Editing a nanobody against a HicB-like antitoxin

The target is the HicB-like antitoxin of toxin-antitoxin system domain-containing protein from an Acidobacteriota bacterium.

Target sequence: MQLHAVQVPVSAPVLVECIFWPEDDAWKGASQELSLSVHGSNFEETKRNMEAALQIYIQSVLHNHKTRQRKRD

Starting nanobody, numbered sequentially along its chain: EVQLVESGGRLVRTGGSLRLSCAASGDTFSIYIVGWFRQAPGKEREVVAQIKWSDGGTTHADFVKGRFTISRDNAKNTVYLQMNSLKPEDTAVYYCAALLRKRSGNLHAHWGQGTQVTVSS

Co-folded model of the target and the binder:
């Protein structure tokens, strides 16, 4: 039996509830569920920063999962 | 507080090479992951590469695979992005970002100001 190892791309939209608010002369954003926060100079920048932070976070979760799988194997 | 300062962005010709630096200062103990992002005019900000602070594990976006390499100098608290075989499509503002892990377990993302890279034909 011959194994074929290929990379399979995956795209899955995930909705994450975030709250945004002005604070002093800046803006804050947070995901309570993920305990993740960001800041920015205005709402749109803060929202973009949260979107990018979520990408970093999701990749870190996948990396940690792969590490645990190898450790058990 | 952590400060991130990007440097190294400039005008280069197609096929050229460039190294960007992201110097971290302040409370760098809390740094968990550092990433490079880029944003071209009229486009969404996209992840280029990231490196995990503790073990040096890296990931790179498919569109830069084989051309860009992220690395870290632990002694200098500096993250680099080596960019080779540059194309006009790589023209963008490049941002350094850090994901900080607080003692509480809470995460906070912090961004630098960006450095402009322009690749001419």
């Amino acid at each position: 039996m011959q194994l074929h190892a290929v990379q399979v791309p995956v795209s899955a939209p995930v909705l994450v509830e975030c709250i945004f608010w002005p604070e002093d002369d800046a803006w804050k954003g947070a995901s309570q569920e993920l305990s993740l926060s960001v800041h920015g100079s205005n709402f749109e920048e803060t929202k973009r920063n949260m979107e990018a932070a979520l990408q970093i976070y999701i990749q870190s979760v996948l990396h940690n999962h792969k590490t645990r799988q190898r450790k058990r194997d | 507080e952590v400060q991130l300062v990007e440097s190294g962005g400039r005008l280069v010709r197609t096929g050229g090479s460039l190294r960007l630096s992201c110097a971290a200062s302040g409370d760098t103990f809390s740094i968990y992951i550092v990433g490079w992002f880029r944003q071209a005019p009229g486009k969404e900000r996209e992840v280029v590469a990231q490196i995990k602070w503790s073990d040096g594990g890296t990931t790179h976006a498919d569109f830069v695979k084989g051309r860009f390499t992220i690395s870290r100098d632990n002694a200098k608290n500096t993250v680099y992005l080596q960019m080779n075989s540059l194309k006009p499509e790589d023209t963008a503002v490049y941002y350094c970002a850090a994901l900080l892990r607080k003692r509480s377990g809470n995460l906070h993302a912090h961004w630098g100001q960006g450095t402009q890279v322009t690749v001419s034909s």

All structures and outcomes here come from computation, and none reflects a measured affinity.

The first mutant, A109F in CDR3, is a far better predicted binder than the starting design, which cannot be placed reliably on the target. The binder's F109 hydrogen-bonds backbone to backbone with target S37 and rests against V38 on that strand and A52, A53 and I56 on a helix. The ring probably anchors the loop by filling a hydrophobic space too large for alanine. This mutant becomes the parent sequence, on which edits are made and judged until another outperforms it.

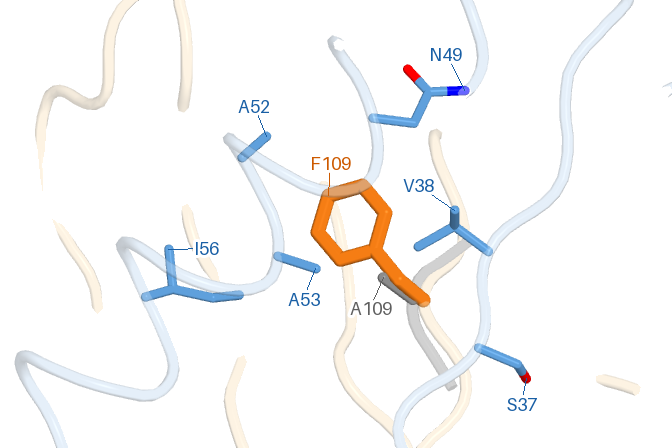
A109F beside target S37, V38, A52, A53 and I56, with the old side chain gray, the new one orange and target residues blue. Only one of the repeated predictions is pictured each time, with dashes for its possible hydrogen bonds; the discussion ignores those that don't recur across predictions.

F109W underperforms the parent sequence in silico by a wide margin. Phenylalanine sits between target V38 and the helix, but tryptophan yields no dependable model of the complex. Both are aromatic, so the larger ring system may simply not fit.

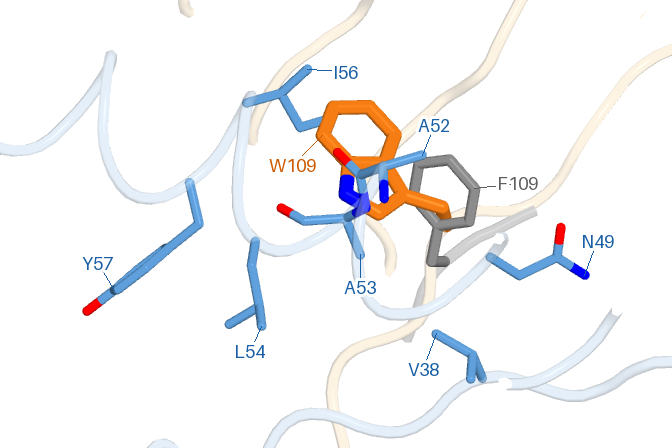
F109W laid onto the parent's pose, near target V38, A52, A53 and I56.

L107T, also in CDR3, is a poorer predicted binder. Threonine keeps leucine's backbone hydrogen bonds with target S35 and S37 and still touches L36, but no longer reaches Y57. A shorter, more polar side chain probably covers this hydrophobic patch less well, despite a new contact between binder L99 and target I56.

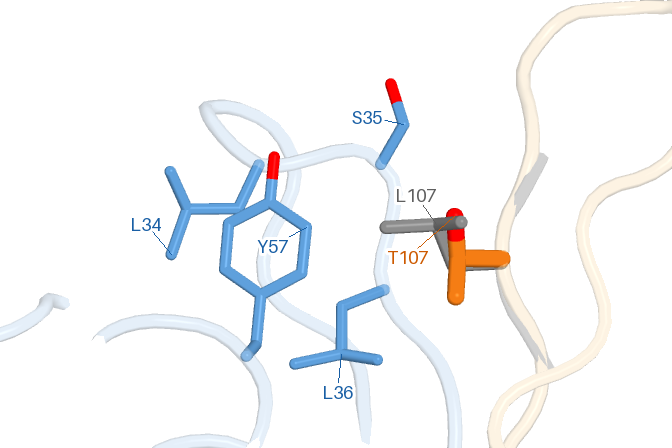
L107T with target S35, L36 and Y57.

F109M is expected to hurt greatly. Methionine preserves the backbone bond to target S37 and the contacts with A52 and A53, while losing V38 and I56. Gains elsewhere, including a hydrogen bond from binder Y32 to target N64, do not compensate. A slim, flexible chain seems unable to span the site as a flat ring does.

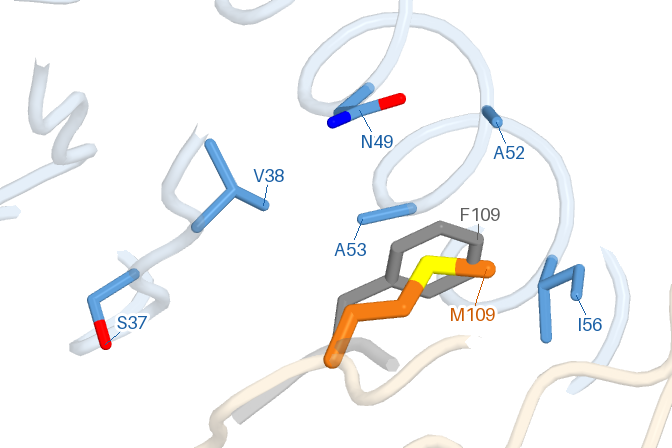
F109M among target V38, A52, A53 and I56.

Q50E/L107Y underperforms in silico. In CDR2, the binder's E50 loses glutamine's hydrogen bond to the backbone of target I56, but stays against that residue and also meets Q59. The binder's Y107 retains leucine's backbone bonds and its contacts with target L36 and Y57. These modest shifts do not clearly explain the decline, and neither edit can be blamed alone.

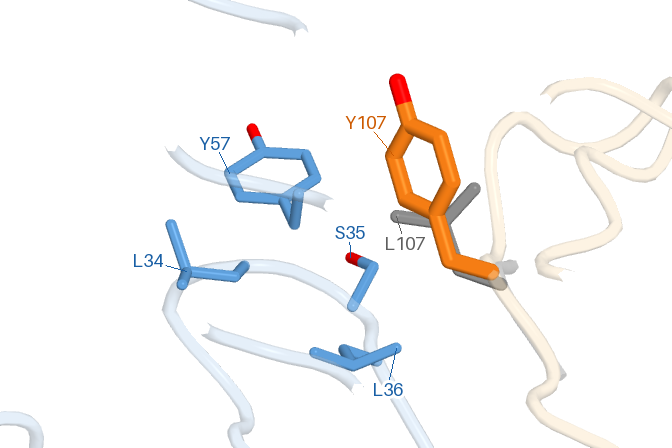
L107Y next to target S35, L36 and Y57.

With L107D, the nanobody is a much poorer predicted binder, and its position on the target becomes uncertain. Leucine lies against target L36 and Y57, where aspartate would probably pay a heavy price for withdrawing its charge from water.

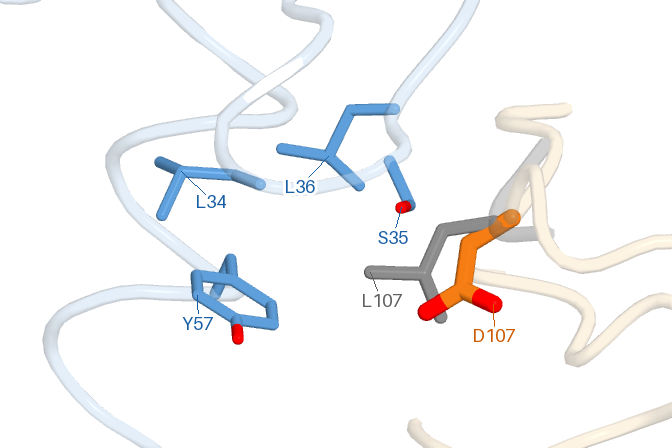
L107D near target S35, L36 and Y57.

H108I/F109A underperforms severely in silico, giving no reliable complex. The binder's H108 only grazes target S37 in the parent sequence, whereas its F109 engages both strand and helix. Losing the ring is the likelier cause, since the starting design also has alanine here, though H108I is not tested separately.

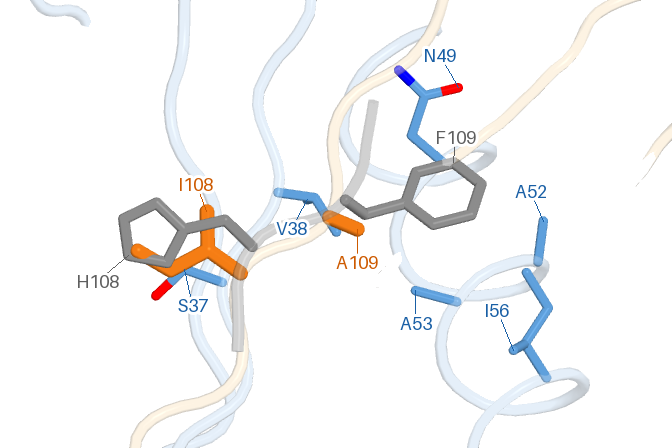
H108I/F109A with target S37, V38, A52, A53 and I56.

G57Q, in CDR2, leaves predicted binding about the same. Glycine hardly reaches target H63, while glutamine leans on it and hydrogen-bonds to both H63 and T67. However, binder D55 loses its own hydrogen bond to target H63, so the gain and loss may cancel. The edit is not carried forward.

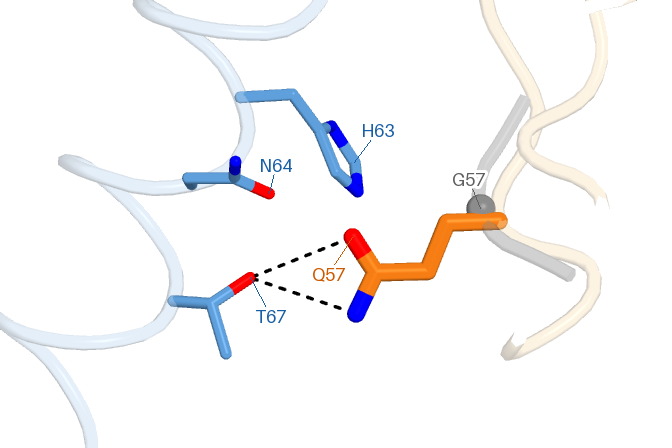
G57Q beside target H63, N64 and T67.

L107N is expected to hurt. The backbone bonds to target S35 and S37 survive, but asparagine gives up leucine's packing against L36 and Y57. Binder L99 and N106 pick up contacts nearby without rescuing the mutant. As with threonine, backbone pairing seems to work best with a nonpolar side chain alongside it.

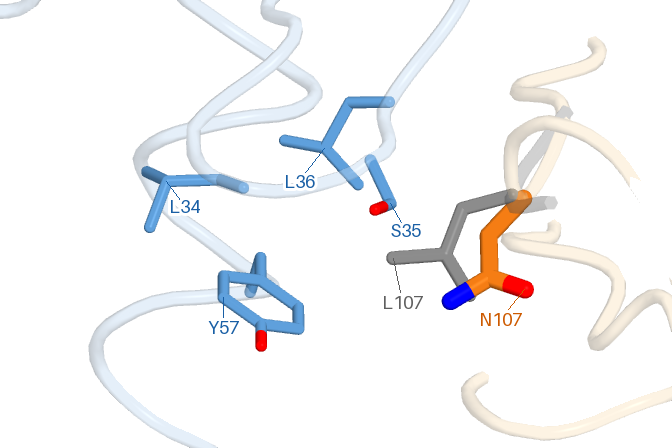
L107N alongside target S35, L36 and Y57.

N106L/F109Y is a far poorer predicted binder, with no trustworthy placement. In the parent sequence, binder N106 only brushes target S35, while the ring of binder F109 nestles among target V38, A52, A53 and I56. Tyrosine's hydroxyl may crowd that site or lack a partner there, but the paired edit leaves the cause open.

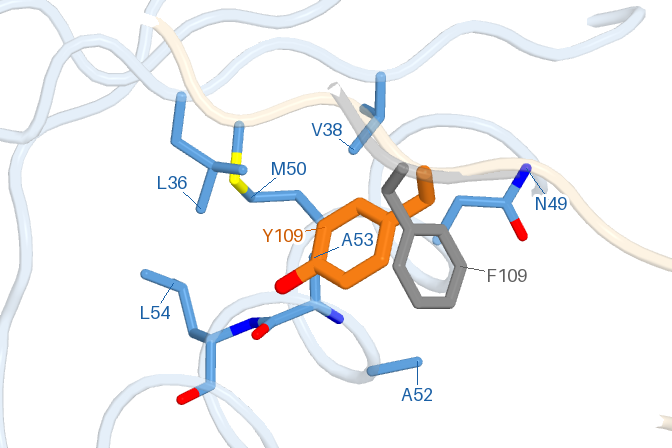
F109Y laid onto the parent's pose, near target V38, N49, A52 and A53.

K52Y, in CDR2, outperforms the parent sequence in silico. Lysine's hydrogen bond to target N64 gives way to tyrosine packing against S60 and H63. Binder D55 also settles against target H63 and bonds to T67, and binder L99 reaches target L36. A broad ring plausibly covers this stretch of helix better than a flexible, charged chain. K52Y joins A109F in the parent sequence.

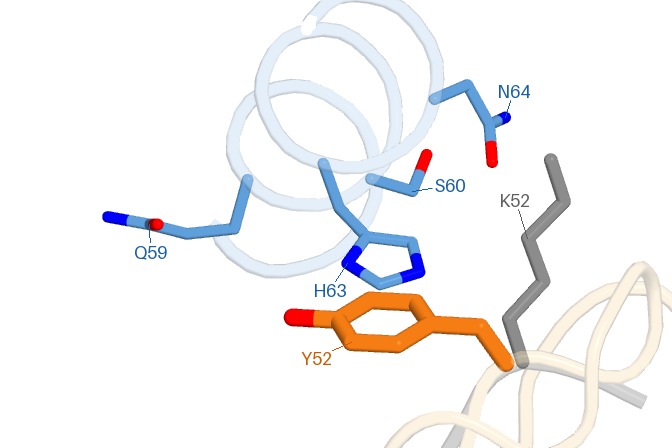
K52Y with target Q59, S60, H63 and N64.

Y52L/F109R is expected to hurt badly, and no convincing complex emerges. It removes both the ring lying on target S60 and H63 and the ring that now touches target V38, N49, A52, A53 and I56. Arginine's charge probably suits the latter, largely nonpolar site poorly, though either edit could contribute.

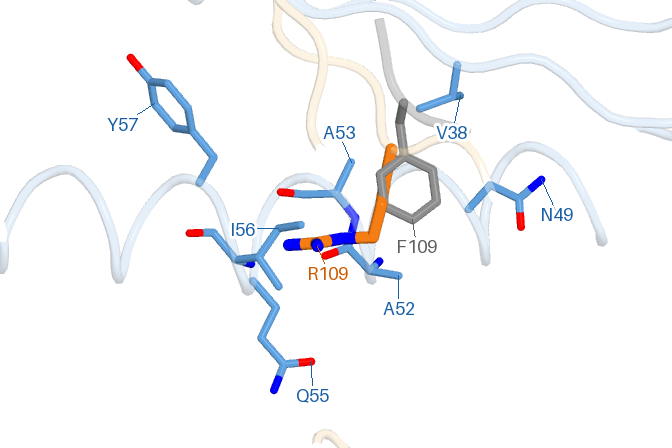
F109R laid onto the parent's pose, among target V38, A52, A53 and I56.

L99K/F109M underperforms heavily in silico and cannot be positioned with confidence. The binder's L99, in CDR3, lies against target L36, I56 and Y57, an unpromising place for a charge. Yet F109M alone is already very damaging in an earlier parent sequence, so lysine's share is unknown.

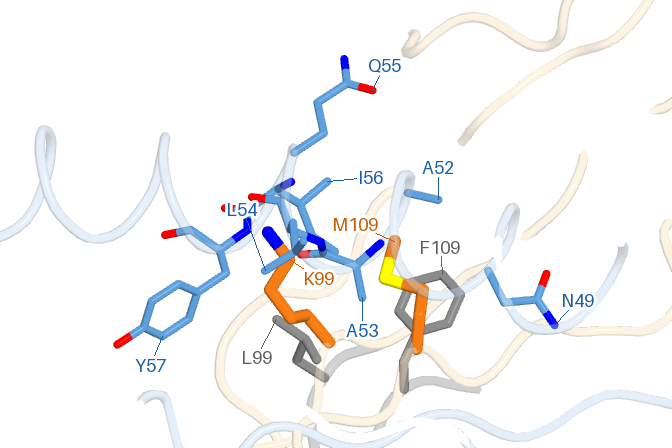
L99K/F109M laid onto the parent's pose, near target A52, A53, I56 and Y57.

Q50E/N106F is a better predicted binder. The binder's E50 keeps glutamine's contact with target I56 and adds Q59. In CDR3, F106 lies against target S35 and L36, where asparagine only skims S35. Broader coverage of helix and strand may explain the gain. Neither edit is isolated, and Q50E also appears in the underperforming Q50E/L107Y, so the credit stays with the pair. Both enter the parent sequence.

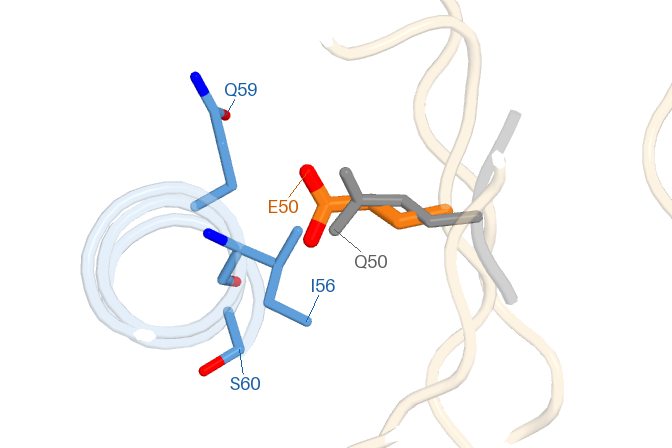
Q50E beside target I56, Q59 and S60.

Y32S/D55Y makes a much poorer predicted binder. In CDR1, the binder's Y32 rests on target Y57, whereas the small serine finds no lasting partner. Tyrosine at binder position 55 loses aspartate's hydrogen bond and packing with target H63 and scarcely meets N64. Binder W111 also lets go of target N49 and A52, so the losses extend beyond the edited sites and cannot be assigned to either edit.

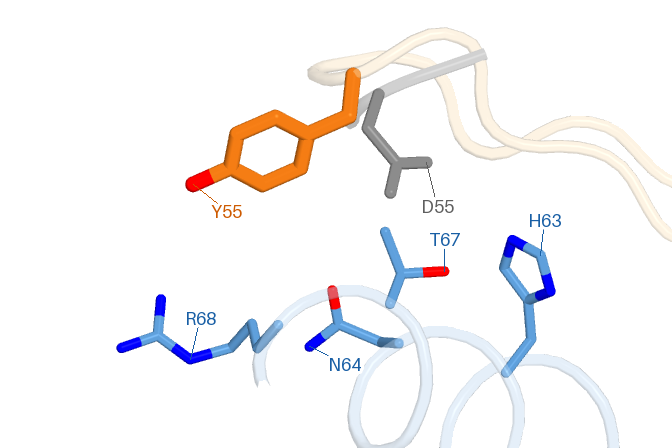
D55Y near target H63, N64 and T67.

F109G underperforms sharply in silico. Glycine still makes the backbone bond to target S37, but all the ring's packing against V38 and the helix disappears. Binder R45 also comes near the like-charged target R48. The result supports the view that this position's value lies largely in its side chain.

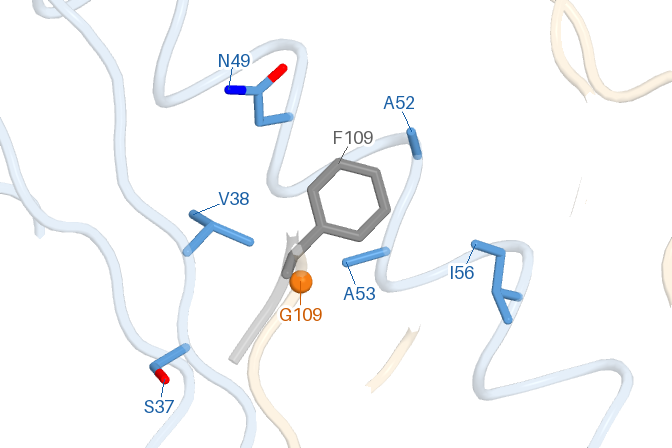
F109G with target S37, V38, A52, A53 and I56.

D55G is expected to hurt a great deal. Aspartate hydrogen-bonds to and rests against target H63, while glycine holds no stable contact. Farther away, binder Y32 leaves target Y57, and binder L99 and L107 stop packing against target L36. Aspartate may therefore help seat the whole nanobody, although glycine could also loosen CDR2.

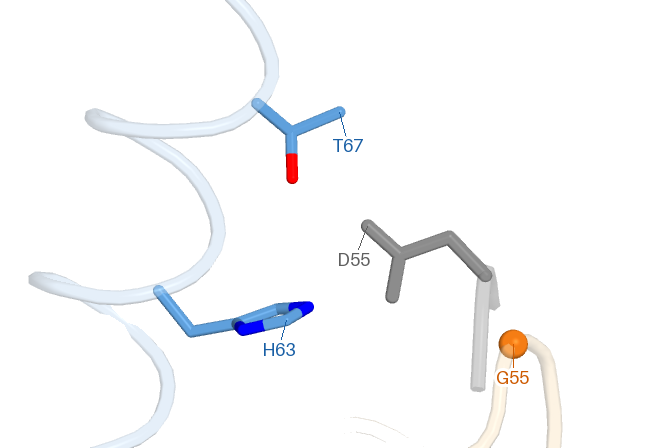
D55G beside target H63 and T67.

F106P performs on a par with the parent sequence in silico. Proline keeps phenylalanine's contacts with target S35 and L36 and adds S37, suggesting that this stretch of strand does not require an aromatic partner. The parent sequence keeps F106.

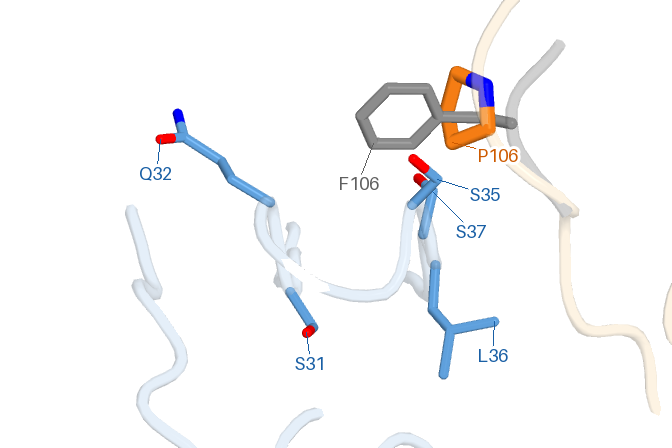
F106P along target S35, L36 and S37.

The best design overall is Q50E/K52Y/N106F/A109F, a far better predicted binder than the start, with a confidently modelled interface.

Final sequence: EVQLVESGGRLVRTGGSLRLSCAASGDTFSIYIVGWFRQAPGKEREVVAEIYWSDGGTTHADFVKGRFTISRDNAKNTVYLQMNSLKPEDTAVYYCAALLRKRSGFLHFHWGQGTQVTVSS

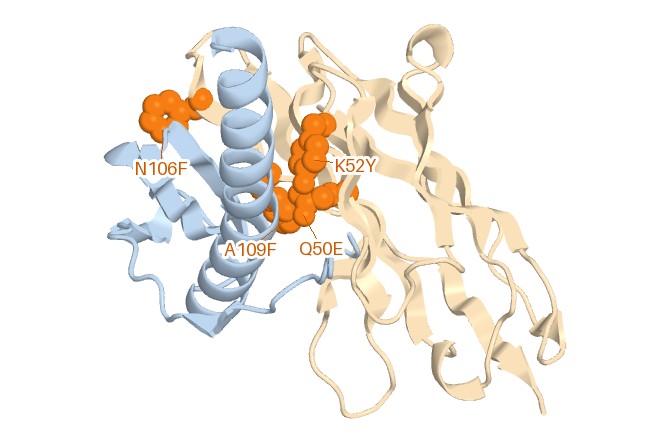
The whole final complex, with the target pale blue, the binder pale orange and side chains that differ from the start as orange spheres.

The predictions favor a binder whose CDR3 pairs its backbone with the target strand at S35 and S37 while filling the nonpolar surface between strand and helix. Phenylalanine at binder position 109 is the clearest preference, as smaller, more flexible and bulkier replacements all fare far worse. Leucine is the best residue tried at binder position 107, covering target L36 and Y57 together with binder L99. Binder position 106 accepts either phenylalanine or proline.

Along the helix, the predictions favor tyrosine at binder position 52 and aspartate at 55, both engaging target H63. Binder E50 fits beside target I56 and Q59, though its separate value is unknown. Binder Y32, I33, F37, V47 and W111 also line the helix, but none is tested alone. The changes to avoid are short polar or charged side chains at binder position 107, loss of the phenylalanine at 109, and removal of the hydrogen bond to target H63 with nothing to replace it.